Q: The target is glucose dehydrogenase from Sphingobium cloacae, possibly just one domain of it.

Target sequence: METVAKGLDTPWAMQFLPDRRILVTERSGGFRIVGRDGRVGPAVPASPPVFAEGQGGLLDVALDPDFATNDILYWTFAERRADGTSNTAVARGILNAGGARPQISDVSVIFRQQPSWKSHLHFGSRIVFAPDGKLFLTLGERSLPESRGLSQDLGTHLGKVLGLEKDGSPAAGNPFAGRDGARPEIWSYGHRNIQTAAIEPATGRLWVVEHGPRAAATN

Starting nanobody: QVQLVESGGGLVQAGGSLRLSCAASGYTDNIFLMGWFRQAPGKEREGVAAMSSDNGATLYADSVKGRFTISRDKGKNTVYLQMDSLKPEDTATYYCAAFRFSGGESSQGHWGQGTQVTVSS

Co-folded model of the target and the binder:
């Protein structure tokens, strides 16, 4: 286990593009593309500002399952609110990677964690696409004594795995949809700060690792 | 300014294992990514595995997931590629690469000379 100051736990995220270039996140927002020739391309800005304090910043990136034809990508980021709180958010946009200066167009924020919290820690967040095209989003419990217990509270997104459609709406089949007082996006609850997530290809099951070598299946 | 030296290549039977090493020396400031690329005869160079210098996040090509593992020795600016369950299709010249930020503009990656991996039936 690597021991690092808390503000340094924010991950770099990377994806191979279909043409085998590497898309890399920048913590302060935006992306870089590493070309097949070994050149690091110029900065690719992304319009939603990011809260790059503590563990915040641009957090994860995922390609739409049909990216090879639609060029859509999704990213998670920490978003600062006017009241000094922050939340994890998800944006999507179209990557135009074919020119000398790649850009992202048609950016929209499709999801925001509720409630926001006054913390610089435990934003989550991984985006993992299921085989049926829905996405799972992992969220942290924001680390503070007051917020840690909220992972058990179905009225919040804190400490949850969410199931979402590509437009950010609650995924069909979420187990708490329709329950009074529960957030309809919740797939599973009671998590601390999930470190990684993946879909097992043979079963479609979501696996998460919550700090350390253990993996857990979710519904 | 950055020098990358690969080692560990060779001839191995299918199903076997090799471990590649890449030591970075010289001016290593601002390297954000180190990784392994490969090029088979008649094919374009492709990424195999990469690791972020900041937090150790990893990326693998689908063709090697579950068989190859990238790791690092942080004290020595060295990355490794453990290659298990090797297949003849993994035969290629393997290159270590390091990439650094250079403000908001493009920059050159740094490459080793490559090491040959040959997997026989």
């Amino acid at each position: 286990m690597e021991t690092v100051a808390k503000g340094l736990d924010t991950p770099w995220a990377m994806q191979f593009l279909p043409d085998r270039r590497i898309l890399v996140t920048e913590r302060s927002g935006g992306f870089r593309i590493v070309g097949r020739d070994g050149r690091v391309g110029p900065a690719v800005p992304a319009s939603p500002p990011v809260f790059a304090e503590g563990q915040g910043g641009l957090l994860d990136v995922a390609l739409d399952p049909d990216f090879a034809t639609n060029d859509i990508l999704y990213w998670t980021f920490a978003e600062r609110r006017a009241d000094g709180t922050s939340n994890t958010a998800v944006a999507r946009g179209i990557l135009n990677a074919g020119g000398a200066r790649p850009q992202i167009s048609d950016v929209s924020v499709i999801f925001r964690q509720q409630p926001s919290w006054k913390s610089h820690l435990h934003f989550g967040s991984r985006i993992v696409f299921a085989p049926d095209g829905k996405l799972f989003l992992t969220l942290g419990e924001r680390s503070l004594p007051e917020s840690r217990g909220l992972s058990q509270d179905l009225g919040t997104h804190l400490g949850k795995v969410l199931g979402l459609e590509k437009d950010g709406s609650p995924a069909a089949g979420n187990p708490f949809a329709g329950r009074d007082g529960a957030r309809p996006e919740i797939w599973s609850y009671g998590h601390r700060n999930i470190q990684t997530a993946a879909i097992e290809p043979a079963t479609g099951r979501l696996w998460v690792v919550e700090h350390g070598p253990r993996a857990a299946a979710t519904n | 300014q950055v020098q990358l030296v690969e080692s560990g290549g060779g001839l191995v039977q299918a199903g076997g294992s090799l471990r590649l090493s890449c030591a970075a020396s010289g001016y290593t400031d601002n390297i954000f990514l180190m990784g392994w690329f490969r090029q088979a005869p008649g094919k374009e160079r492709e990424g195999v595995a990469a690791m972020s210098s900041d937090n150790g996040a990893t990326l693998y090509a689908d063709s090697v997931k579950g068989r190859f593992t990238i790791s690092r020795d942080k004290g020595k600016n060295t990355v490794y590629l453990q290659m298990d369950s090797l297949k003849p299709e993994d035969t290629a010249t393997y290159y270590c690469a390091a990439f650094r930020f250079s403000g908001g503009e493009s920059s050159q990656g740094h490459w080793g000379q490559g090491t040959q991996v040959t997997v026989s039936s």

A: However plausible, the structures and binding effects described here are computed predictions, not measurements.

Q: What happens on changing the binder's alanine 57 to isoleucine, in CDR2?

A: Predicted binding is much stronger, and this variant becomes the parent. Ala57 only grazes the target's Trp12 and Met14, whereas Ile57 rests against Trp12, so a larger hydrophobic side chain probably fills the space better. Nearby, binder Ser52 gains packing against target Pro11, and binder Asn55 hydrogen-bonds to that proline's backbone.

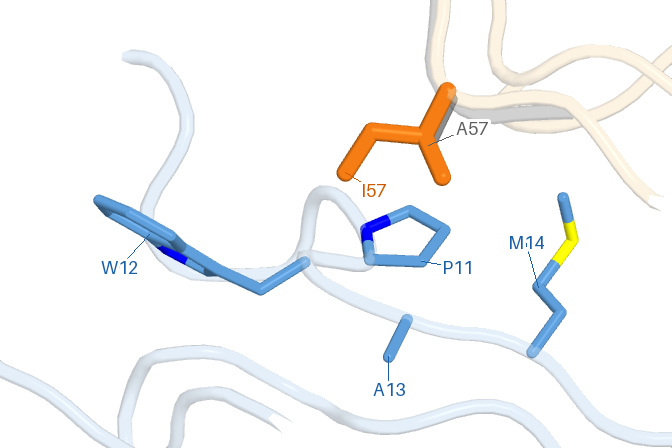
Alanine 57 to isoleucine, with the old side chain gray, the new one orange, and target residues Pro11 to Met14 blue. Each close-up shows one of several predicted models, with close polar atoms joined by dashes; a bond that most other predictions lack is treated as absent in the text.

Q: What about glycine 103 to alanine, glutamate 105 to tyrosine and serine 107 to leucine, all in CDR3?

A: Together they are predicted to be tolerated, without gain, so the parent stays. The binder sits differently, losing backbone hydrogen bonds to target Arg32 and Val40. Ala103 has no stable partner and Tyr105 skims target Glu26 and Arg27. Leu107 may compensate, packing against target Val24, Arg32 and Val40 while its backbone bonds to Glu26.

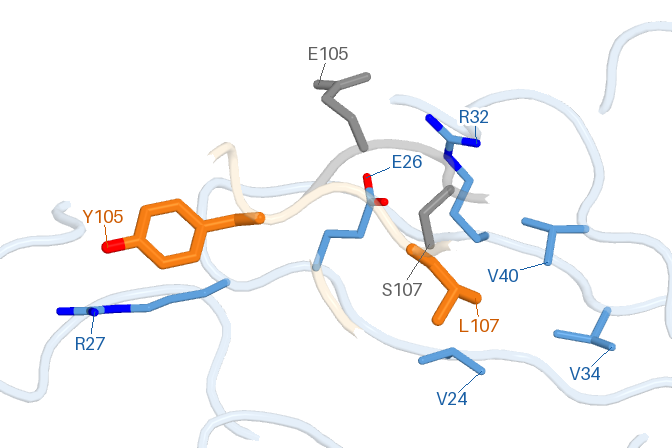
Glutamate 105 to tyrosine and serine 107 to leucine near target Glu26, Arg32 and Val40, with the parent overlaid on the new pose.

Q: And isoleucine 57 to valine and threonine 58 to phenylalanine in CDR2, with glycine 109 to glutamine in CDR3?

A: This variant ranks far worse. In the parent, Ile57 meets target Trp12, Thr58 brushes target Met14, and Gly109 shares a backbone hydrogen bond with target Gly38. The variant cannot be placed reliably, so contacts do not reveal which edit is responsible.

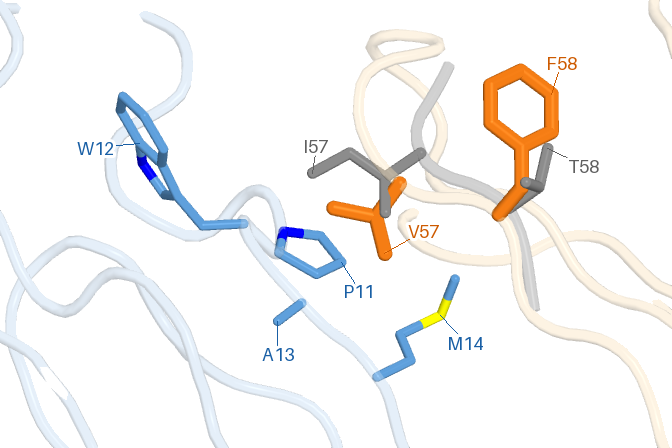
Isoleucine 57 to valine and threonine 58 to phenylalanine, overlaid on the parent's pose near target Trp12 and Met14.

Q: How does glutamine 108 to glutamate fare in CDR3?

A: It ranks about level with the parent and is not kept. Both side chains lie against target Arg39, and glutamate adds a salt bridge. The cost of taking the charges out of water may cancel that attraction.

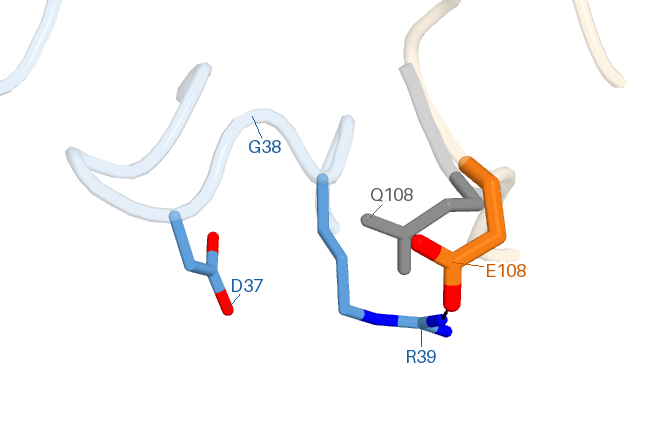
Glutamine 108 to glutamate beside target Asp37, Gly38 and Arg39.

Q: What of arginine 100 to valine in the same loop?

A: Predicted binding is essentially unchanged, and the parent stands. Arg100 hardly reaches target Val40, and Val100 makes no lasting contact, suggesting a peripheral position. A new hydrogen bond from binder Asp29's backbone to target Lys6 brings no evident benefit.

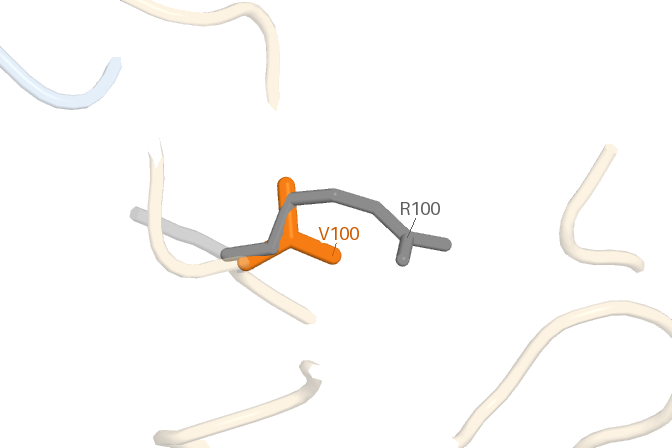
Arginine 100 to valine, with no target residue near enough to draw.

Q: Suppose CDR3 takes arginine 100 to tyrosine, serine 106 to tyrosine and serine 107 to alanine?

A: The calculation strongly disfavors that combination. The binder shifts, position 107 loses its backbone bond with target Val40, and neither tyrosine finds firm packing. Binder Glu44 and Arg45 also lose contacts with target Arg36, as does binder Ser52 with target Pro11. These losses plausibly explain the result, though no single edit can be blamed.

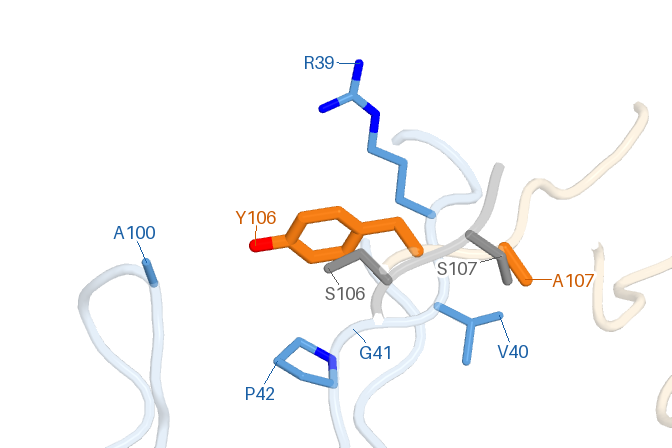
Serine 106 to tyrosine and serine 107 to alanine beside target Arg39 to Pro42.

Q: What comes of phenylalanine 32 to alanine in CDR1, serine 52 to isoleucine in CDR2 and serine 102 to proline in CDR3?

A: The set is predicted to be advantageous, and all three edits enter the parent. Where Ser52 meets only target Pro11, Ile52 covers Pro11, Trp12, Ala13 and Met14. Ala32 keeps target Pro11 but gives up Val40, and Pro102 lightly touches target Arg32, where serine has no steady partner.

Around them, binder Ala50 gains target Met14, Asn55 moves its hydrogen bond to target Trp12's backbone, and Ile57 trades target Trp12 for Arg126. Broader hydrophobic coverage by Ile52 is an appealing explanation, but no variant isolates that edit.

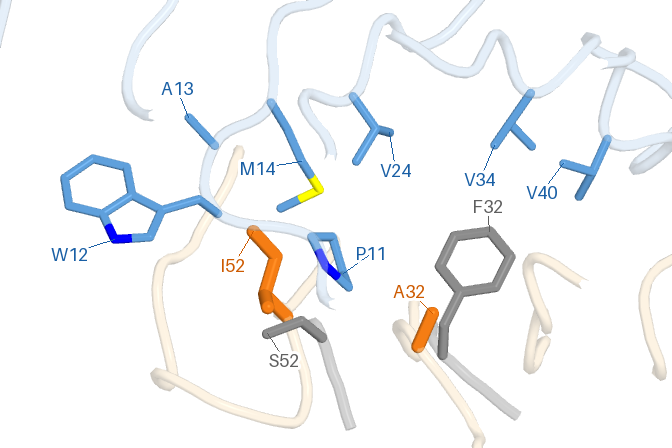
Serine 52 to isoleucine and phenylalanine 32 to alanine, with target Pro11 to Met14 and Val40.

Q: What does glycine 104 to aspartate do in CDR3?

A: The modelled interaction gets much weaker. Gly104 bonds backbone to backbone with target Ala43, while Asp104 holds no stable contact, and neighboring Glu105 loses its backbone bond to target Arg32. The loop may need glycine's flexibility or small size to lie this close.

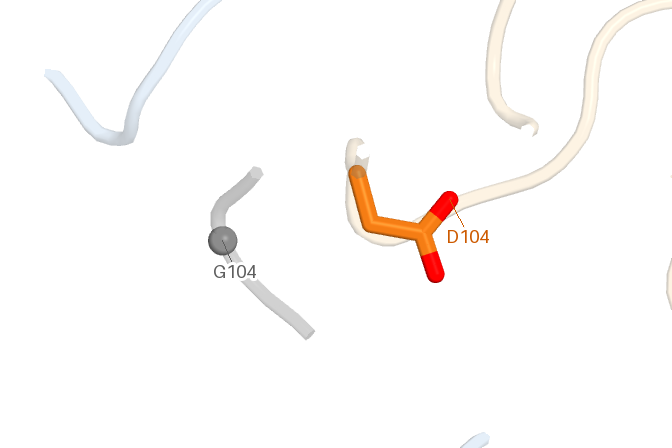
Glycine 104 to aspartate, with the parent overlaid on the new pose and no target residue within drawing range.

Q: How does glutamine 108 to glutamate behave in the current parent?

A: Again it is predicted to be tolerated but no better, so glutamine stays. Glutamate keeps the packing against target Arg39 and adds the salt bridge, while binder Glu44 gains packing against target Arg36. Extra contacts need not improve a ranking.

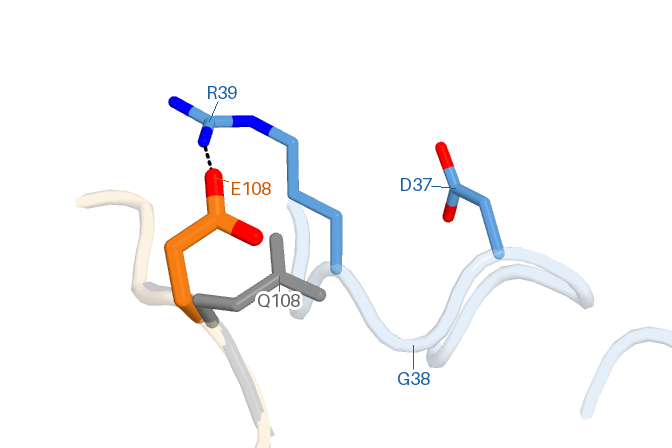
Glutamine 108 to glutamate near target Gly38 and Arg39.

Q: And leucine 33 to glutamate in CDR1, with methionine 51 to tyrosine and leucine 59 to valine in CDR2?

A: Predicted binding is far weaker, and no dependable pose emerges. The parent's Leu59 lies across target Met14, Gln15, Phe16 and Ile22, while Leu33 and Met51 sit at the edge of target Met14. Shortening Leu59 or putting a charge beside this largely nonpolar patch could be costly, but the effects cannot be separated.

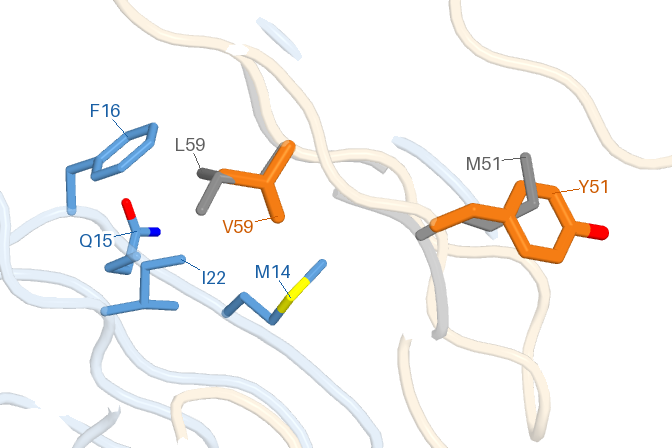
Leucine 59 to valine and methionine 51 to tyrosine, overlaid on the parent's pose near target Met14, Phe16 and Ile22.

Q: What about asparagine 55 to isoleucine in CDR2, with phenylalanine 101 to aspartate and serine 107 to leucine in CDR3?

A: These are predicted to be very damaging together, leaving the binder's placement uncertain. Isoleucine cannot make Asn55's side-chain hydrogen bond to target Trp12, and aspartate is a poor chemical match for the target valines around Phe101. Ser107's backbone bond with target Val40 may also suffer. Any of these could contribute.

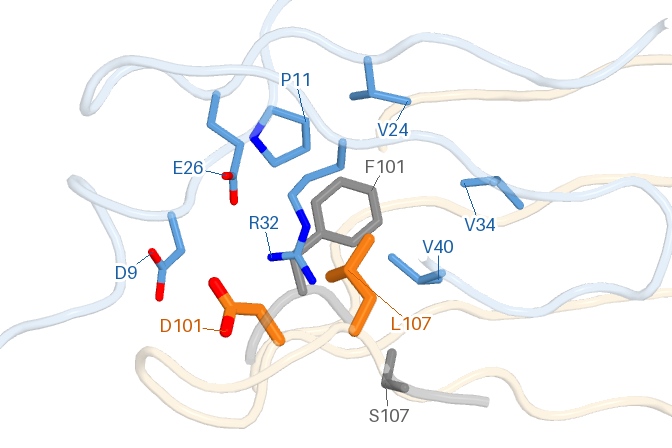
Phenylalanine 101 to aspartate and serine 107 to leucine, overlaid on the parent's pose near target Val24, Val34 and Val40.

Q: And phenylalanine 101 to serine alone?

A: It ranks far worse, with no reliable pose. The parent's ring nestles among target Pro11, Val24, Glu26, Arg32, Val34 and Val40, a space that small, polar serine presumably cannot fill. This single edit shows that the prediction depends on Phe101.

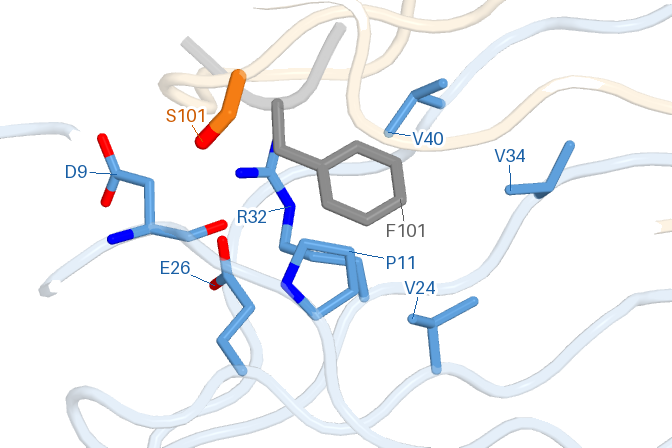
Phenylalanine 101 to serine, overlaid on the parent's pose among target Pro11, Val24, Val34 and Val40.

Q: Back in CDR2, what follows from isoleucine 57 to tryptophan?

A: The modelled interaction holds steady, and isoleucine is retained. Trp57 keeps the contact with target Arg126 and reaches Ala13 and Thr196, while binder Gly47 loses its backbone bond to target Arg20. There seems to be room for bulk beyond isoleucine, but no reward.

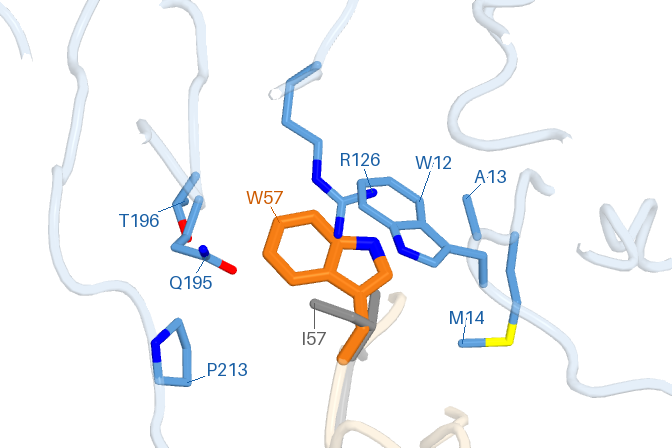
Isoleucine 57 to tryptophan beside target Ala13, Arg126 and Thr196.

Q: How about glycine 104 to tryptophan in CDR3?

A: It is heavily disfavored by the calculation. The backbone bond with target Ala43 disappears, and Trp104 merely brushes target Arg32. The binder shifts, detaching its Gly47 from target Arg20 and its Ile57 from target Arg126. Since aspartate also fares poorly here, losing glycine itself is the likely problem.

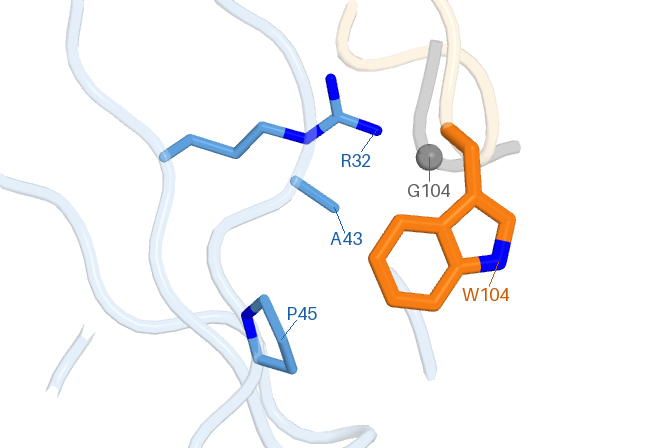
Glycine 104 to tryptophan near target Arg32, Ala43 and Pro45.

Q: And isoleucine 52 to leucine in CDR2?

A: The ranking hardly moves, so the parent is kept. Leucine covers the same target stretch, Pro11 to Met14, suggesting that either branching pattern fits. Binder Pro102 gains a backbone bond to target Arg32, while binder Ala32, Ala61 and Phe101 lose packing against target Pro11, Phe16 and Glu26, respectively.

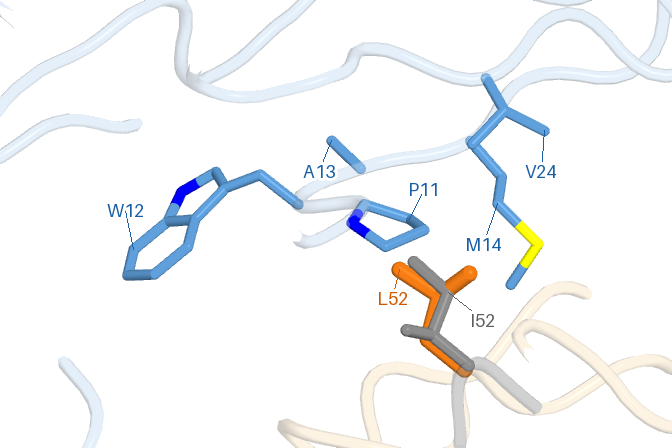
Isoleucine 52 to leucine beside target Pro11 to Met14 and Val24.

Q: Which design ranks best overall?

A: It combines alanine 57 to isoleucine, phenylalanine 32 to alanine, serine 52 to isoleucine and serine 102 to proline. Its predicted binding is far stronger than the starting nanobody's, and its interface is modelled with confidence.

Final sequence: QVQLVESGGGLVQAGGSLRLSCAASGYTDNIALMGWFRQAPGKEREGVAAMISDNGITLYADSVKGRFTISRDKGKNTVYLQMDSLKPEDTATYYCAAFRFPGGESSQGHWGQGTQVTVSS

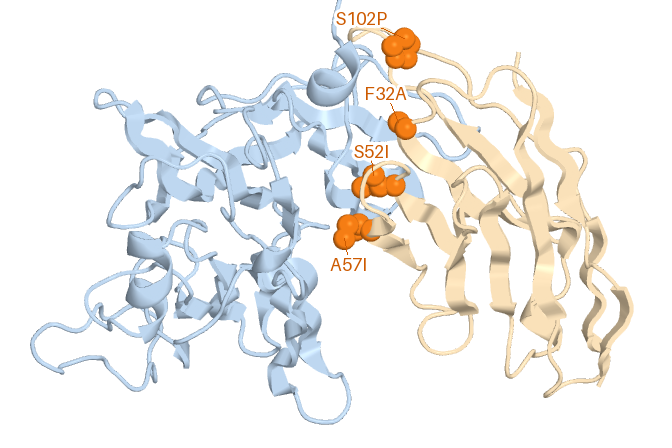
The whole final complex, with the target pale blue, the binder pale orange and side chains that differ from the start as orange spheres.

Q: What does this target want from a binder?

A: The predictions favor hydrophobic coverage of its strands. In CDR2, that means isoleucine or leucine at 52 against target Pro11 to Met14, a sizeable nonpolar residue at 57, and probably Leu59 beside target Phe16 and Ile22. In CDR3, Phe101 covers target Val24, Val34 and Val40, alongside Phe99, which no variant tests.

They also favor a CDR3 whose Gly104, Ser107 and Gly109 pair with the target's backbone at Ala43, Val40 and Gly38, although a different pose carrying Leu107 ranks similarly. Framework Glu44 and Glu46 form salt bridges with target Arg36 and Arg20, but their worth is untested.

A charge at binder position 108 or tryptophan at 57 earns no predicted gain. The clearest things to avoid, according to the predictions, are replacing Gly104 and putting a small polar residue at 101.